Engineer: How does a binder grip a patch rich in flexible methionines while also satisfying the backbone of nearby glycine-rich loops? That is the problem at this site on a DUF2267 domain-containing protein.

The target sequence is: MDELVARVSAALGVDAEVARTAVGLVLGFLQKESRDGAVSELLAQLPGAPEAIQSAESAGGGGGLAGLMGGMGGLMGLAAKLNGAGVDMSQVPKLGHEIFGYAEEKVGPEKLRAIVDSIPGIAQFV

The starting design, a 75-residue minibinder, is: SLEEDLETIRLFKFVIREMADAIAALKRQIRETGSGRRRAKLKAALAFVKAFKRNFERKHAKFLRGYHARKRAAQ

Analyst: Two binder helices face the site. Every structure and outcome here reflects a computed view of the interface, not a laboratory measurement.

Engineer: On the binder's first helix, Val15 rests against target Leu75, Met76 and Ala79. Would Val15Met make the binder better?

Analyst: Probably not; it looks far worse. The prediction gives no reliable placement for the binder. The longer side chain may not fit a space that suits compact valine.

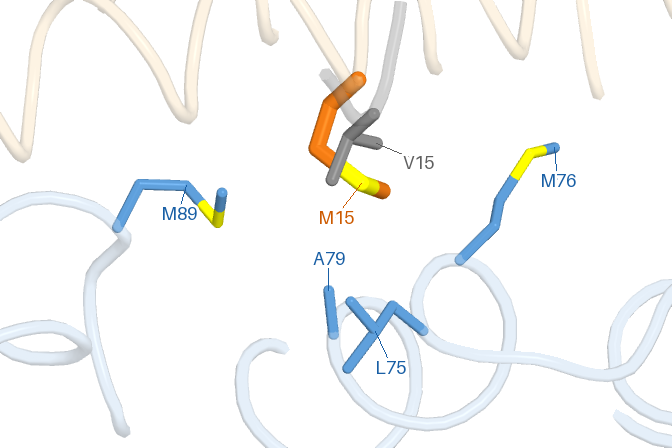
Val15Met is shown with the old side chain gray, the new one orange, and target Leu75, Met76, Ala79 and Met89 blue. The close-ups each come from a single predicted structure, whose polar contacts are dashed; the text goes by what most predictions agree on, which may be fewer bonds.

Engineer: Phe48, on the binder's second helix, touches target Leu65, Leu68 and Met69. In what direction, if any, would Phe48Trp move predicted binding?

Analyst: Sharply downward. The bound arrangement becomes uncertain, so I can only infer that the larger indole is hard to accommodate.

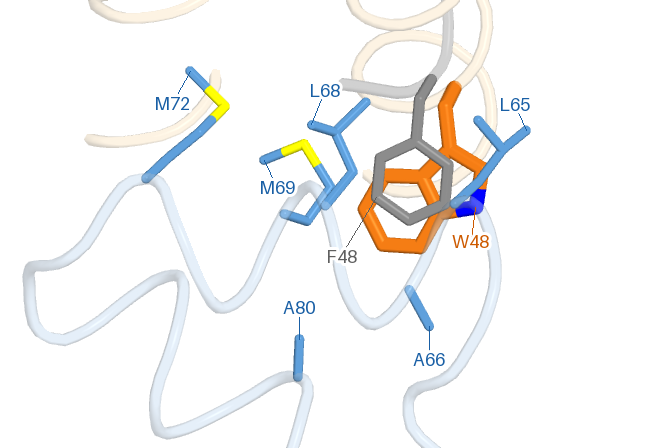
Phe48Trp is shown with target Leu65, Leu68, Met69 and Met72.

Engineer: Further along that helix, Phe56 meets target Ala79 and Met89. Would Phe56Leu hurt how the binder sticks?

Analyst: No, the predicted effect is negligible. Leucine keeps Met89 but loses Ala79, while binder Lys59 gains a salt bridge to target Asp88. Such shifts may offset one another. The starting design remains the running best.

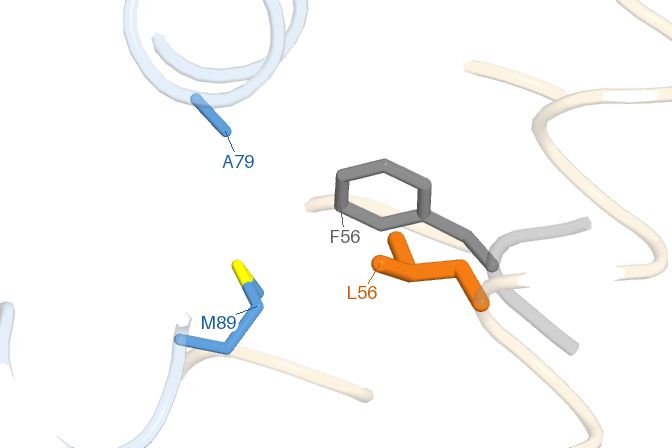
Phe56Leu appears beside target Ala79 and Met89.

Engineer: The binder's first-helix Glu18 lies against target Gly74, Leu75 and Met76, hydrogen bonding to the backbone of Leu75 and Met76. True or false: Glu18Arg changes predicted binding very little.

Analyst: False; it deteriorates greatly, and no dependable complex emerges. A carboxylate can accept hydrogen bonds from backbone NH groups, a job that positively charged arginine presumably cannot take over.

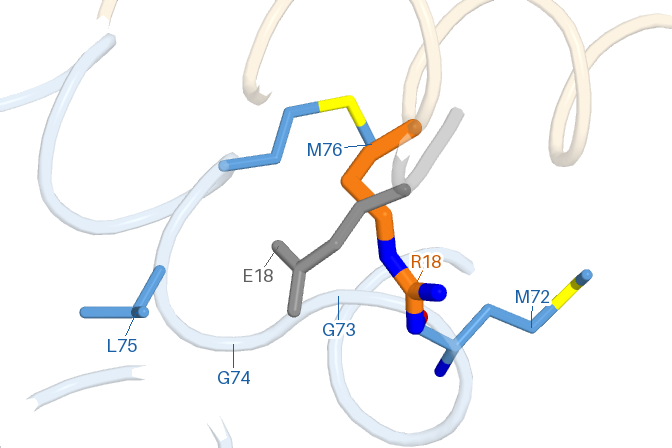
Glu18Arg is shown with target Gly73, Gly74, Leu75 and Met76.

Engineer: Leu11, on the same helix, nestles against target Met89, Val92 and Phe125. Would you expect Leu11Phe to loosen the binder's hold?

Analyst: Yes, the modelled hold loosens greatly, leaving the binder without a clear position. In this version of the binder, a rigid ring may be harder to seat than leucine.

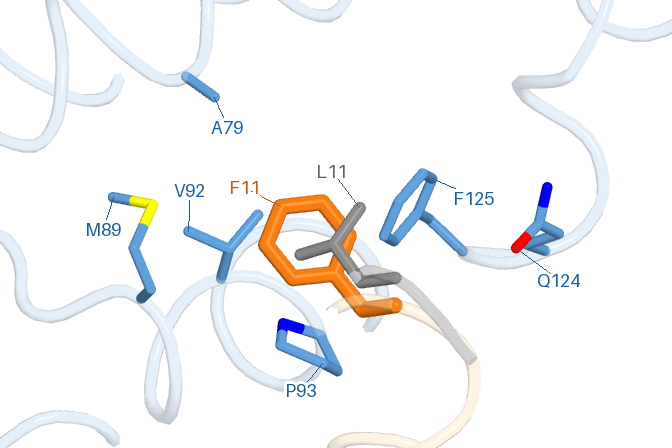
Leu11Phe appears among target Met89, Val92 and Phe125.

Engineer: The binder's Phe14, also on the first helix, contacts target Leu75, Pro120 and Gly121. Is Phe14Tyr a gain, a loss or neutral for binding?

Analyst: A predicted gain. Tyrosine keeps Leu75 and Gly121, though not Pro120. Its hydroxyl may suit the loop's polar backbone, but no new hydrogen bond appears in this variant. Tyr14 is carried forward.

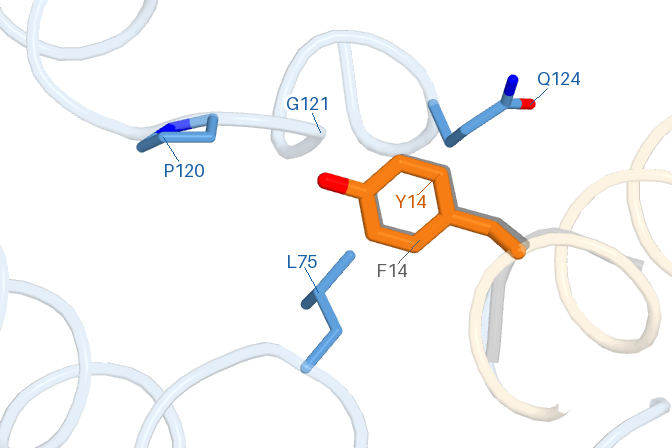
Phe14Tyr is shown with target Leu75, Pro120, Gly121 and Gln124.

Engineer: On the binder's second helix, Lys59 hydrogen bonds to target Asn83. Would Lys59Asp improve on the running best?

Analyst: Probably not; it looks worse. Aspartate makes no lasting contact with the target. It may be too short to reach Asn83, and the reversed charge could also matter.

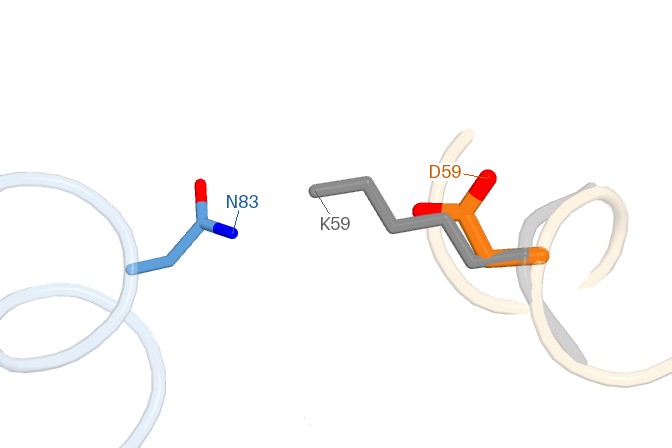
Lys59Asp appears with target Asn83.

Engineer: Back at binder Glu18, with its bonds to the backbone of target Leu75 and Met76, which way, if any, would Glu18His move binding?

Analyst: Steeply downward in the prediction, with no trustworthy bound structure. Histidine is shorter and mostly uncharged, so it probably cannot reproduce the carboxylate's hydrogen bonding.

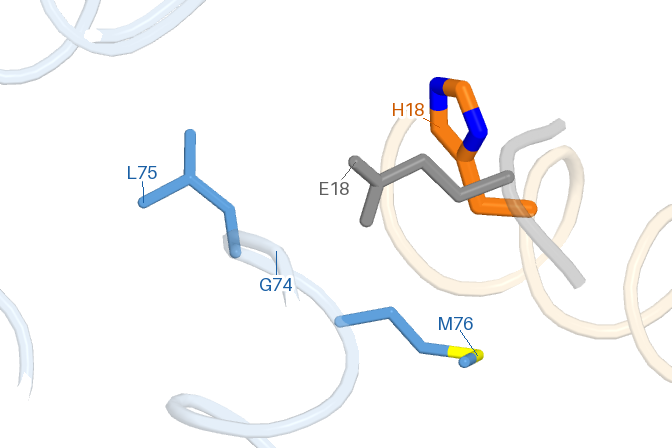
Glu18His is shown with target Gly74, Leu75 and Met76.

Engineer: In the running best, second-helix Phe52 leans on target Met69 and Ala80. Would Phe52Thr hurt binding?

Analyst: No, it is actually predicted to help. Threonine only grazes target Met72, while binder Phe56 picks up Ala80 and binder Lys59 loses its bond to target Asn83. Removing the ring may let the helix settle more comfortably. Thr52 joins Tyr14 in the running best.

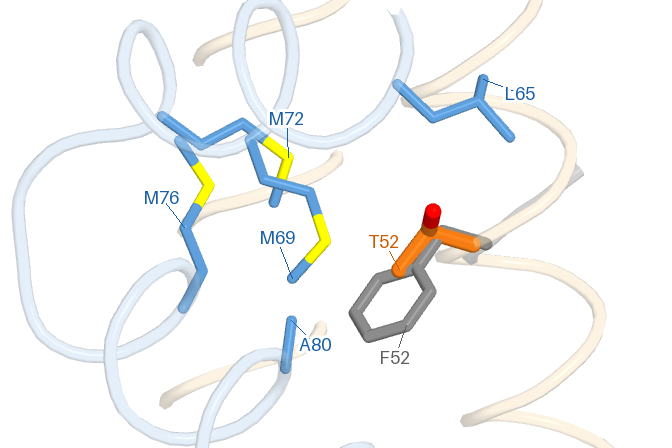
Phe52Thr appears with target Met69, Met72, Met76 and Ala80.

Engineer: Binder Val15 still touches target Leu75, Met76 and Ala79. True or false: compared with the running best, Val15Leu changes binding very little.

Analyst: False; predicted binding deteriorates badly. Leucine reaches the same residues, but binder Glu18 loses contact with target Gly74 and Leu75, including the Leu75 backbone bond. Extra bulk probably displaces that neighbour, which would fit the methionine result too.

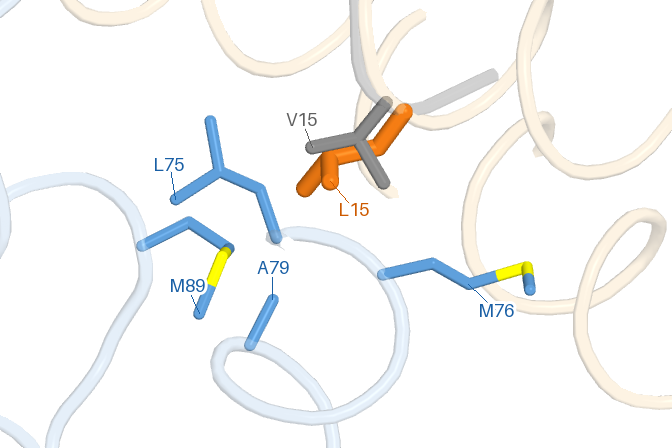
Val15Leu is shown with target Leu75, Met76, Ala79 and Met89.

Engineer: Binder Phe56 now covers target Ala79, Ala80 and Met89. Would you expect Phe56Trp to loosen the hold?

Analyst: Yes, it is predicted to loosen. Tryptophan trades Ala80 for target Asn83, and binder Val15 loses Ala79, although binder Lys59 regains its hydrogen bond. Since leucine is tolerated here in the starting design, excess size is a plausible cause.

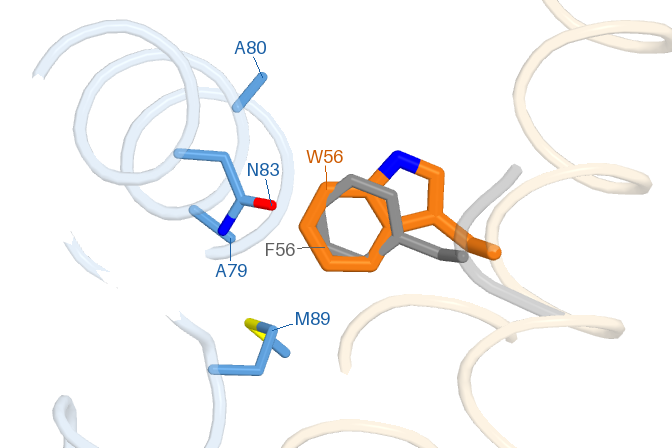
Phe56Trp appears beside target Ala79, Ala80, Asn83 and Met89.

Engineer: Met19, on the binder's first helix, lies against target Met76. How would you label Met19Gly: gain, loss or neutral?

Analyst: A large predicted gain. Glycine hardly reaches Met76, and binder Glu18 and Ala22 stop resting against it. Elsewhere, binder Glu4 forms a salt bridge with target Lys94, binder Thr8 meets target Met89, and binder Tyr14 hydrogen bonds to the backbone of target Gly121. Glycine usually destabilizes helices, but here the freed space may let this helix seat better. Gly19 is carried forward.

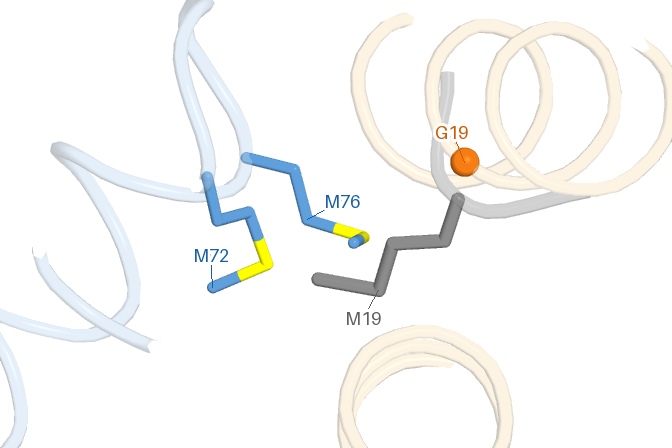
Met19Gly is shown with target Met72 and Met76.

Engineer: In this running best, Leu11 still contacts target Met89, Val92 and Phe125. Would Leu11Phe make this binder better?

Analyst: Probably not; it looks unchanged. The ring keeps those partners and adds target Ala79, while binder Thr8 loses Met89. The earlier heavy penalty is gone, perhaps because the intervening substitutions give the ring room. Leu11 stays.

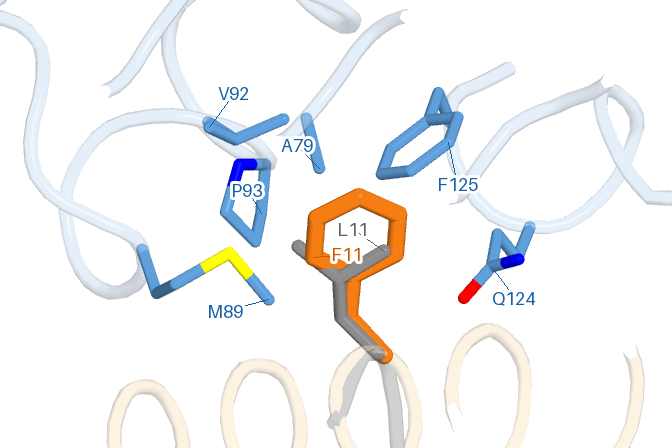
Leu11Phe appears with target Ala79, Met89, Val92 and Phe125.

Engineer: Binder Glu18 now touches target Gly74 and Leu75 and bonds to the Leu75 and Met76 backbone. In what direction, if any, would Glu18His move binding in this setting?

Analyst: Far downward again, as modelled. Histidine finds no stable partner, and binder Thr52 loses target Met72. The missing backbone bonds are the likeliest cause.

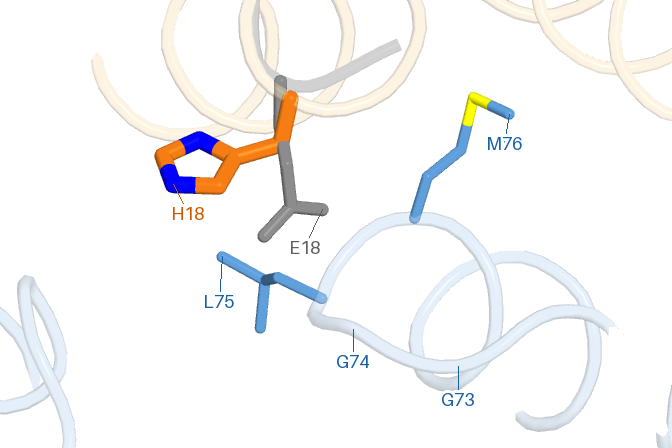
Glu18His is shown with target Gly73, Gly74, Leu75 and Met76.

Engineer: Lys53, on the binder's second helix, just brushes target Met76. Would Lys53Tyr hurt how the binder sticks?

Analyst: No, no real effect is expected. Tyrosine also only skims Met76, suggesting a peripheral position. Lys53 stays.

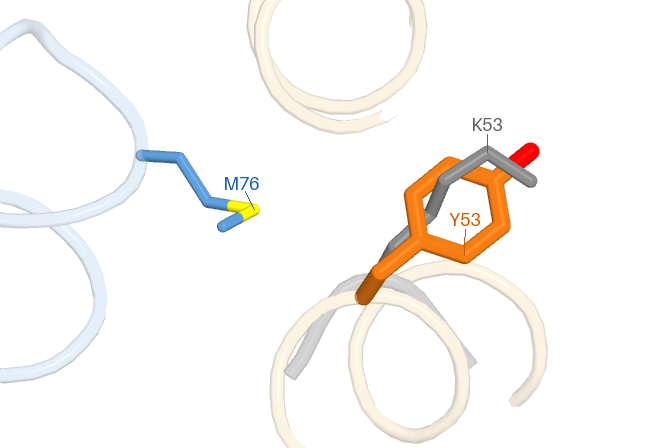
Lys53Tyr appears with target Met76.

Engineer: The binder's first-helix Ala22 now has no persistent target contact. Would you expect Ala22Phe to loosen the hold?

Analyst: No, the computed hold is about the same. The ring reaches target Gly73 and Met76, but binder Thr52 loses target Met72, possibly cancelling the benefit. Ala22 stays.

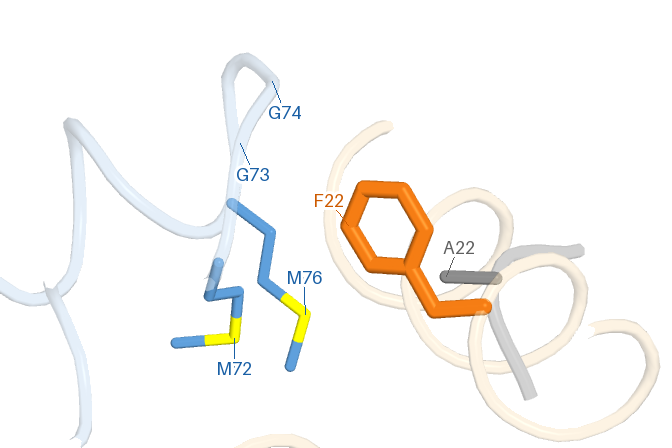
Ala22Phe is shown with target Met72, Gly73, Gly74 and Met76.

Engineer: Which design ranks best overall?

Analyst: The one combining Phe14Tyr, Met19Gly and Phe52Thr. It ranks far above the start, and its interface is confidently predicted.

Its sequence is: SLEEDLETIRLFKYVIREGADAIAALKRQIRETGSGRRRAKLKAALAFVKATKRNFERKHAKFLRGYHARKRAAQ

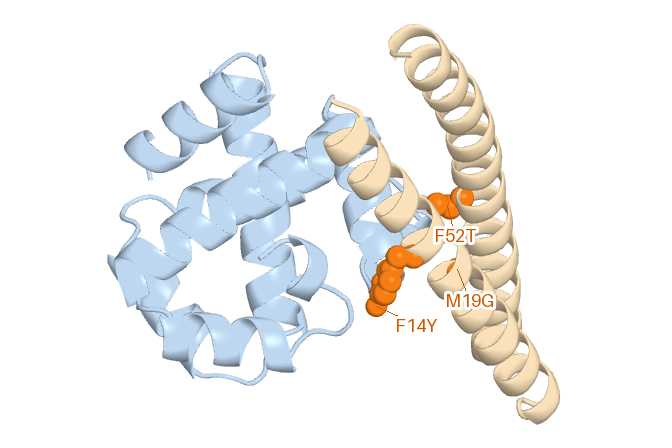
The whole final complex shows the target in pale blue and the binder in pale orange, with the substitutions Phe14Tyr, Met19Gly and Phe52Thr as orange spheres.

Engineer: So what does this target want from a binder?

Analyst: The predictions favor a closely fitted hydrophobic face with polar anchors. Binder Leu11 and Phe12 cover target Met89, binder Val15 meets target Leu75 and Met76, and binder Phe48 and Phe56 lie over target Met69 and Ala79, respectively. The clearest polar preference is for glutamate at binder position 18, bonding to the backbone of target Leu75 and Met76. Tyrosine is favored at binder position 14, beside the target's Gly121 loop, and lysine over aspartate at 59, which bonds to target Asn83 in the final model.

They also favor restraint in size, with glycine at binder position 19 and threonine at 52. They argue against arginine or histidine at 18, methionine or leucine at 15, and tryptophan at 48 or 56. Phenylalanine at 11 is neutral at best, and the aromatic rings at 22 and 53 bring no predicted benefit.